Designing a minibinder against a C-type lysozyme inhibitor domain

A binder for this site has to cover a sheet where aromatic and greasy side chains lie among acidic ones, while also accommodating an extended, hydrophobic N-terminal segment. Burying oily surface is generally favorable, but burying a charge without a partner is costly. The target was a C-type lysozyme inhibitor domain-containing protein from Gammaproteobacteria, and the starting design was a 75-residue minibinder.

Target sequence: MKKLIMAILLSIAVPAIAQAKPATCQIEDSGKTIYKGKCNFDPQGNGSFYISHPSFAKKLNFEGIMVWIESKDQAVVQATKLSGGASTWGEATRSQKEKACWVGDWFKVCTWAQ

Starting design: EKISVEVTKGKDFFRLKVRYGNRTYTIFIRIKDGEIDYPVPYSKDKDSEEEAEKFLKETYPEIIEIVEKVLKEAQ

Folding the sequences together gives this model.
């Protein structure tokens, strides 16, 4: 077993968490819209958010999508699985043309307030 | 290898930025029903899935200890 020497840098930010709210979501896979409609928009702090809807399981075969903000225009996007865990879709950048949208190599995730 | 972990807590997830050797991994850990869900590794350096899974297996016990400590301190 490889010996791991751990240096821990803890940056704990516990933001005041806004409540989840209804939104409109659009999810694209390889340029095709696979979902557009109502969704639950759940802020996670620092601009990061989780979107979900009861229909995601049957229509899309995942629970929800986490968009984790790394910087102003960069995020990491994951879909949470029905079986537990997540599938990382990859890095995304904020679209300059559609500022509600995060665009990755093969996917796009957009959210709009109701 | 020296491991360095930067933790940011969200509402339902931790994000861990882990430096291990010359690589950086981003791990999201889901806090479901008060339990730590399965972490999903992501490497900005575009590692193969096999290398990412090996990294996770080698570091997961230490990473889980860090998350549990952070949860305790955040309460």
């Amino acid at each position: 077993m490889k010996k791991l020497i751990m240096a821990i840098l803890l940056s704990i930010a516990v933001p005041a968490i806004a409540q989840a709210k209804p939104a409109t979501c659009q999810i694209e896979d390889s340029g095709k819209t696979i979902y557009k409609g109502k969704c639950n928009f759940d802020p996670q702090g620092n601009g990061s958010f989780y979107i979900s809807h009861p229909s995601f399981a049957k229509k899309l075969n995942f629970e929800g999508i986490m968009v984790w903000i790394e910087s102003k225009d960069q995020a990491v996007v994951q879909a949470t699985k029905l079986s537990g865990g997540a599938s990382t879709w990859g890095e995304a950048t904020r679209s300059q043309k559609e500022k509600a949208c995060w665009v990755g190599d093969w996917f796009k995730v957009c959210t709009w307030a109701q | 290898e020296k491991i360095s972990v930067e933790v940011t807590k969200g509402k339902d997830f931790f994000r861990l930025k882990v430096r291990y050797g010359n690589r950086t991994y981003t791990i999201f850990i889901r806090i479901k029903d008060g339990e730590i869900d399965y972490p999903v590794p992501y490497s900005k350096d575009k590692d193969s899935e096999e290398e990412a899974e090996k990294f996770l297996k080698e570091t997961y016990p230490e990473i889980i200890e860090i998350v549990e400590k952070v949860l305790k301190e955040a309460q």

All structures and binding outcomes here came from computation, and none was measured. Each trial applied substitutions to the incumbent, the best design up to that point, and was compared with it. Substitutions always refer to the binder.

Trial 1, S4A with I66L, left predicted binding about the same. Position 4, in the first strand, only grazed target A7 with either side chain. In the helix, leucine kept isoleucine's contact with target I8 but lost target M6. The starting design remained the incumbent.

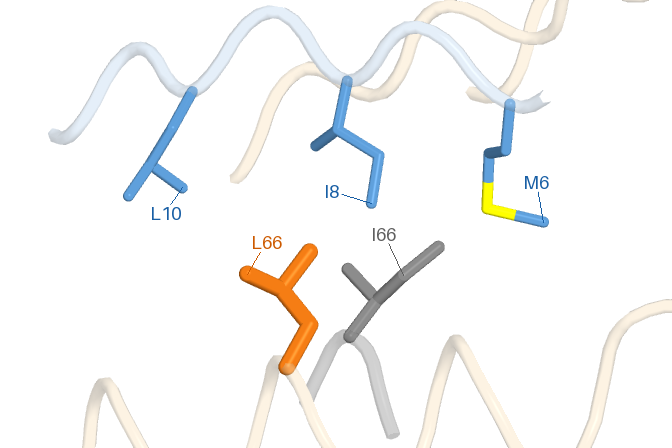
I66L near target M6, I8 and L10, with the old side chain gray, the new one orange and target residues blue. These views use one predicted model apiece and draw its polar contacts as dashes; the discussion ignores those that don't recur across predictions.

Trial 2 combined R30N, K44N and E62T and was predicted to bind more weakly, although no reliable bound structure emerged. In the third strand, binder R30 had formed a salt bridge with target E63 and rested against target T80. Short, neutral asparagine cannot supply that ion pair, a possible cause. However, binder E62 had also contacted target L4 and M6, while K44 was peripheral.

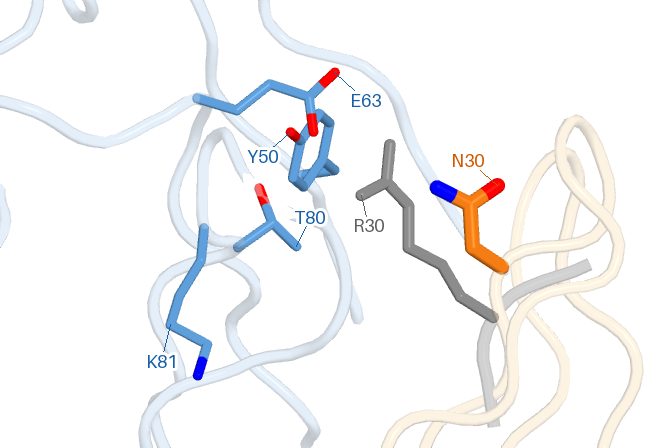
R30N with target Y50, E63, T80 and K81.

Trial 3, V5S, F13Y and E58A, gave a predicted loss, again with an uncertain pose. Binder V5 and E58 had made only glancing contacts, whereas F13, in the second strand, sat among target Q44, Y50, M66, W68 and T80. An added hydroxyl might fit poorly in that largely nonpolar patch.

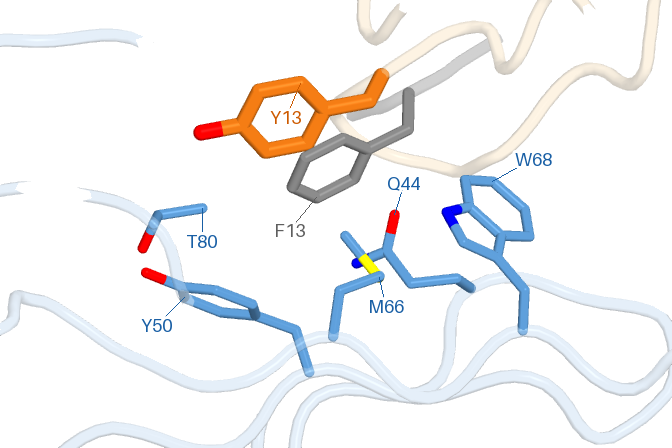
F13Y with target Q44, Y50, M66, W68 and T80.

In trial 4, I3S and Y20H made no appreciable difference to predicted binding. Serine kept the backbone hydrogen bond to target I5 but lost the one to target A7, and position 20 stayed at the fringe, near target L4. The incumbent stood.

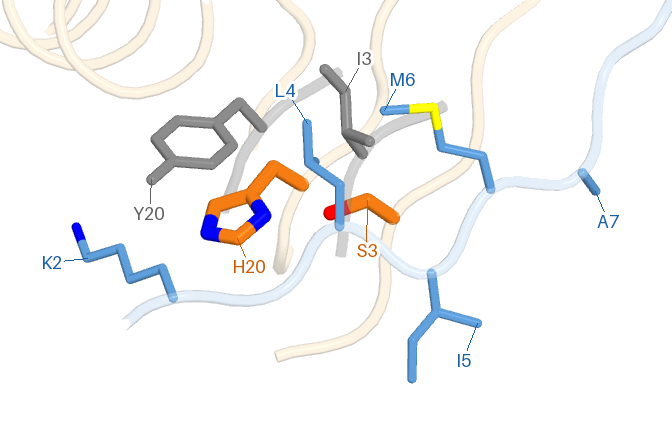
I3S and Y20H with target K2, L4, I5, M6 and A7.

With E1I and R30L, trial 5 was expected to be a weaker binder, and its placement was unreliable. Binder E1 had only brushed the target's N-terminal segment. Leucine at 30 offered hydrophobic bulk but no charge for target E63, so a missing salt bridge was again a plausible explanation.

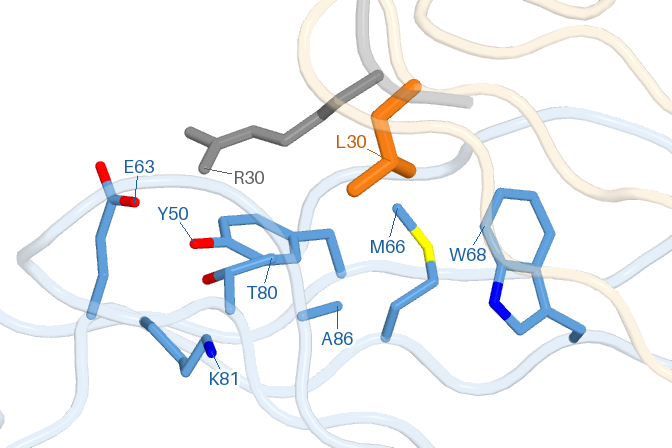
R30L with target Y50, E63, M66, W68 and T80.

Trial 6 introduced G10N and D37Y, and predicted binding was essentially unchanged. Both loop positions moved into fuller contact, N10 with target Q44 and Y37 with target G84 and G85. Salt bridges also appeared from binder K17, K32 and K44 to target E70, E63 and E91, respectively. These extra contacts did not displace the incumbent.

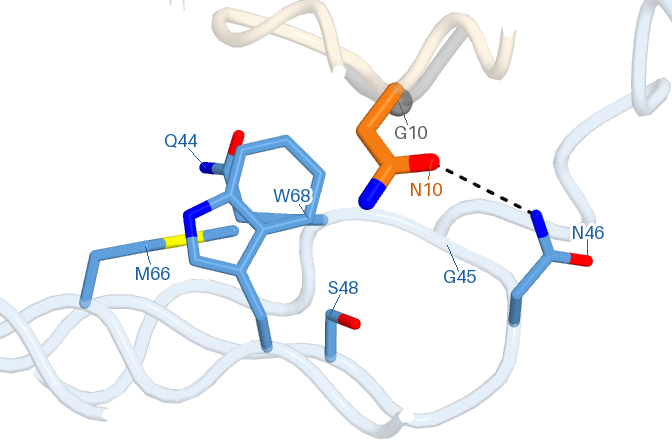
G10N with target Q44, G45, S48 and W68.

Trial 7 paired F13I with Y42F and was predicted to destabilize the complex, whose geometry was left in doubt. Isoleucine removed the ring that had met target Y50 and W68. Phenylalanine removed the hydroxyl from binder Y42, a fourth-strand residue that had hydrogen-bonded to target E91. Either could have mattered.

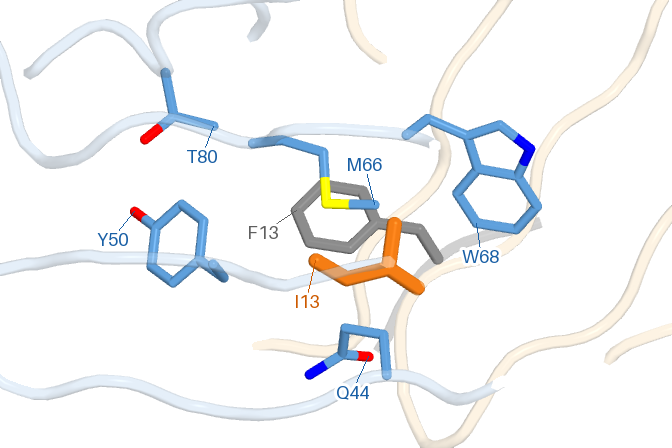
F13I with target Q44, Y50, M66, W68 and T80.

Trial 8, E6N and A74T, brought a large predicted gain and became the incumbent. Position 6, in the first strand, shifted its faint contact from target L9 to S11, and helical position 74 had no steady partner before or after. Binder R15 gained a hydrogen bond to the backbone of target I69. The K17 and K32 salt bridges also appeared, but they had brought no net benefit in trial 6. The contacts did not explain so large a gain.

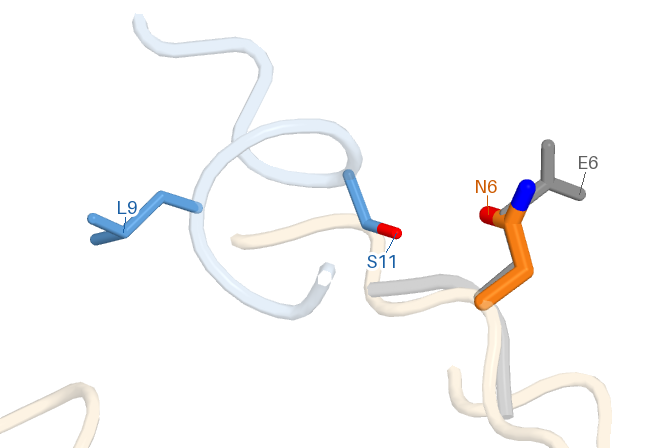
E6N with target L9 and S11.

After I3V, K9R and G10F, trial 9 was predicted to bind more tightly, and all three were carried forward. Binder V3 and R9 made only light contacts. Glycine at 10 had hardly reached target Q44, but phenylalanine lay against target Q44, G45, S48 and W68. Covering that surface with a ring was the likeliest contribution, though it was not tested alone.

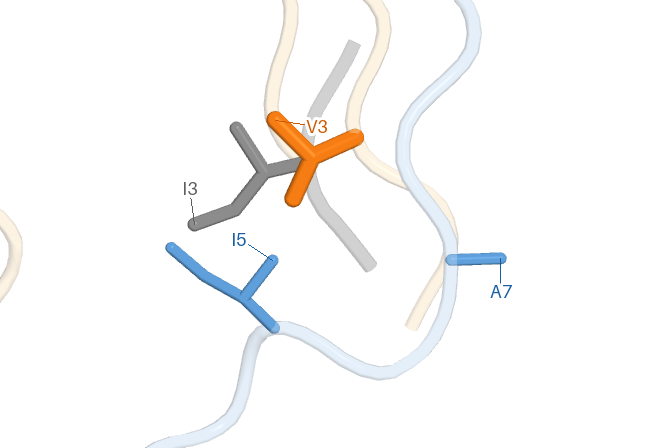
I3V with target I5 and A7.

Trial 10, Y42F with I66L, was expected to be a much weaker binder. Binder F42 still contacted target V76 and T88 but could not hydrogen-bond to target E91, while L66 picked up target I8. Since I66L had been tolerated in trial 1, in an earlier background, the missing hydroxyl was the stronger suspect.

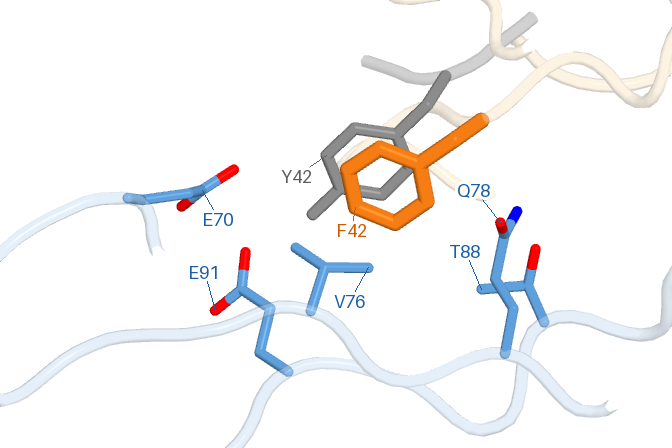
Y42F with target V76, Q78, T88 and E91.

F28L and R30I, in trial 11, were predicted to destabilize the complex greatly. In the third strand, L28 retained target W68 and Q78 but lost V76. Binder I30 contacted target G85 and A86, giving up arginine's salt bridge to target E63, hydrogen bond to Y50 and contact with T80. Nonpolar contact apparently could not replace those interactions, although the smaller residue at 28 may have shared the blame.

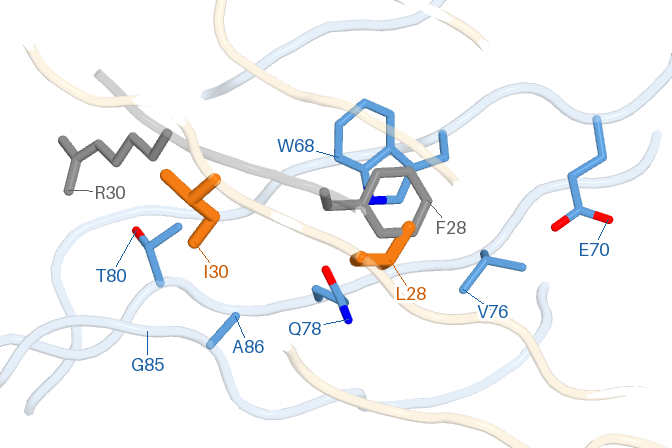
F28L and R30I with target W68, V76, Q78, T80, G85 and A86.

Trial 12 made F10W, F13W and K32R, for a large predicted loss. Binder W10 left target G45, S48 and W68 and reached target Y50 and M66, which W13's predecessor had covered, while W13 lost target Q44 and Y50. The bigger rings may have competed for space. Binder R32 also failed to keep lysine's salt bridge with target E63.

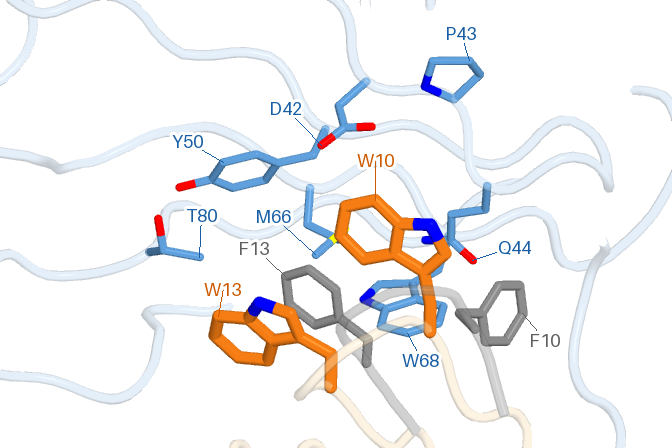
F10W and F13W with target D42, Q44, Y50, M66, W68 and T80.

Trial 13, carrying V7F, V40W and P61Y, was predicted to bind more weakly. Binder F7 added contacts with target I8 and L9, W40 added a hydrogen bond to target Q78, and Y61 stayed off the interface. Meanwhile binder D37 lost target G84 and G85, and F28 lost target V76. The added bulk may have disturbed neighboring contacts.

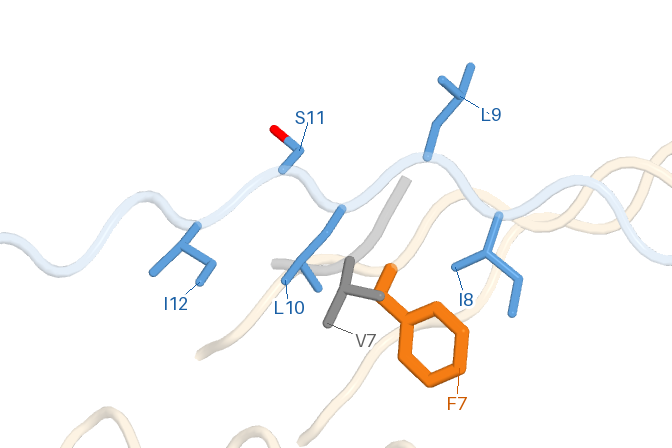
V7F with target I8, L9, L10, S11 and I12.

In trial 14, D12N and K69E were predicted to stabilize the complex, making a new incumbent. Binder D12, in a loop, had sat close to the like charge of target D42. Asparagine kept the hydrogen bonds to target Q44 and presumably relieved the repulsion. Position 69 had no steady target contact, though an indirect effect remained possible. Backbone bonds also formed from binder E1 and V5 to target I5 and A7.

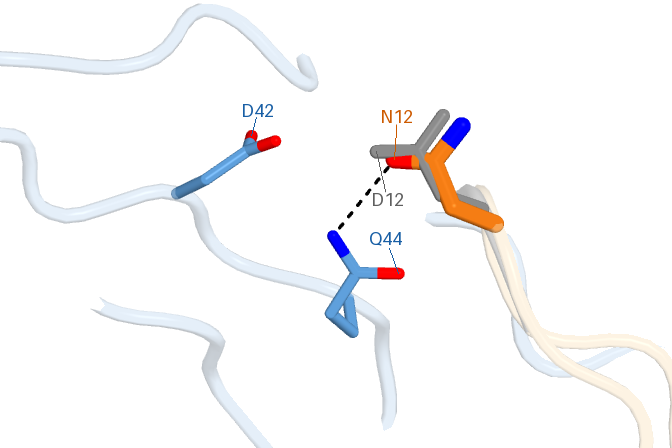
D12N with target D42 and Q44.

Trial 15, V5I, F14M and S48L, was expected to be a stronger binder and took over as incumbent. Binder I5 kept valine's backbone bonds to target A7 and L9, M14 just skimmed target W68 as phenylalanine had, and L48 lay away from the target. The contacts offered no explanation.

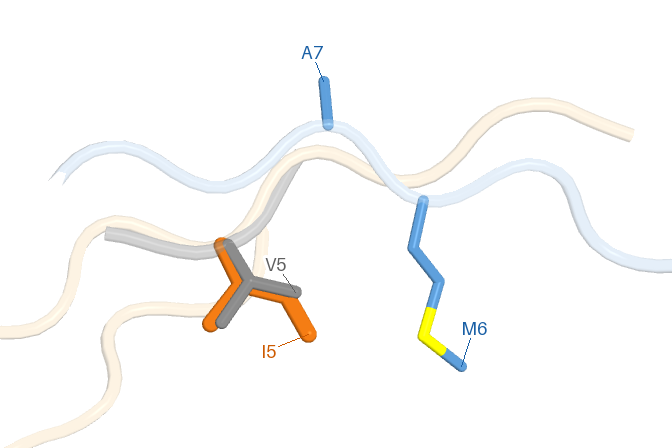
V5I with target M6 and A7.

For trial 16, I29F and F55A, the predicted loss was large. Neither position had more than marginal target contact, yet binder T59 and E62 lost target M6, and Y38 lost target G84. Enlarging a strand residue while shrinking a helix residue may have upset the binder's own packing.

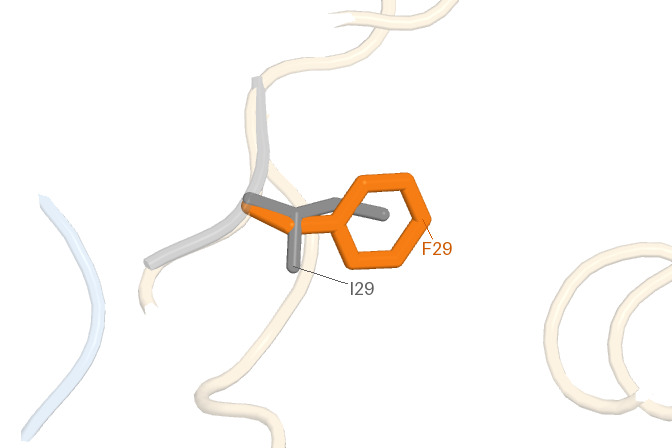
I29F, with no target residue close enough to be drawn.

Trial 17, F13V and M14V, was predicted to bind far more weakly. Of phenylalanine's partners, V13 kept only target W68, losing Q44, Y50, M66 and T80, and V14 lost its slight contact with the target. Valine was probably too small to fill the patch at 13.

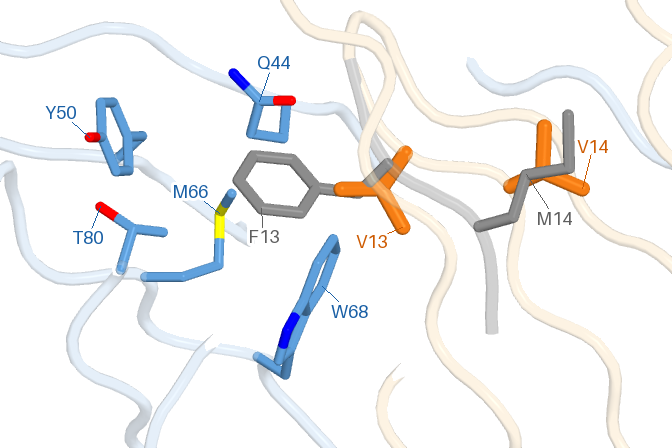
F13V and M14V with target Q44, Y50, M66, W68 and T80.

The best design overall came from trial 15 and carried I3V, V5I, E6N, K9R, G10F, D12N, F14M, S48L, K69E and A74T. It was predicted to bind far more tightly than the starting design, with a confidently modelled interface.

Final design: EKVSINVTRFKNFMRLKVRYGNRTYTIFIRIKDGEIDYPVPYSKDKDLEEEAEKFLKETYPEIIEIVEEVLKETQ

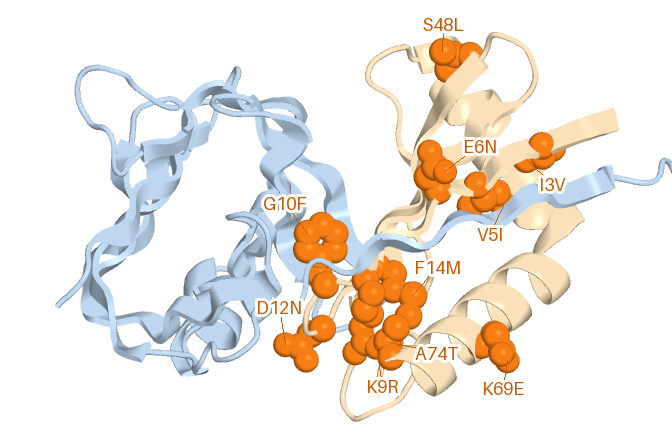
The final complex, with the target pale blue, the binder pale orange and side chains that differ from the start as orange spheres.

The predictions favored a binder whose first strand paired, backbone to backbone, with the target's N-terminal segment, and whose phenylalanines at 10, 13 and 28 gathered around target W68. Around those rings, they favored arginine at 30 for target E63 and Y50, tyrosine at 42 for target E91, and neutral asparagine at 12 near target D42. Binder K11 paired with target D42, R15 and K17 with target E70, and K32 with target E63.

Because every trial changed several positions, these preferences remained inferences. The predictions argued against replacing F13 with anything smaller, larger or more polar, removing the charge at 30 or the hydroxyl at 42, crowding the interface with tryptophans, and reshaping the binder's packing at 29 and 55.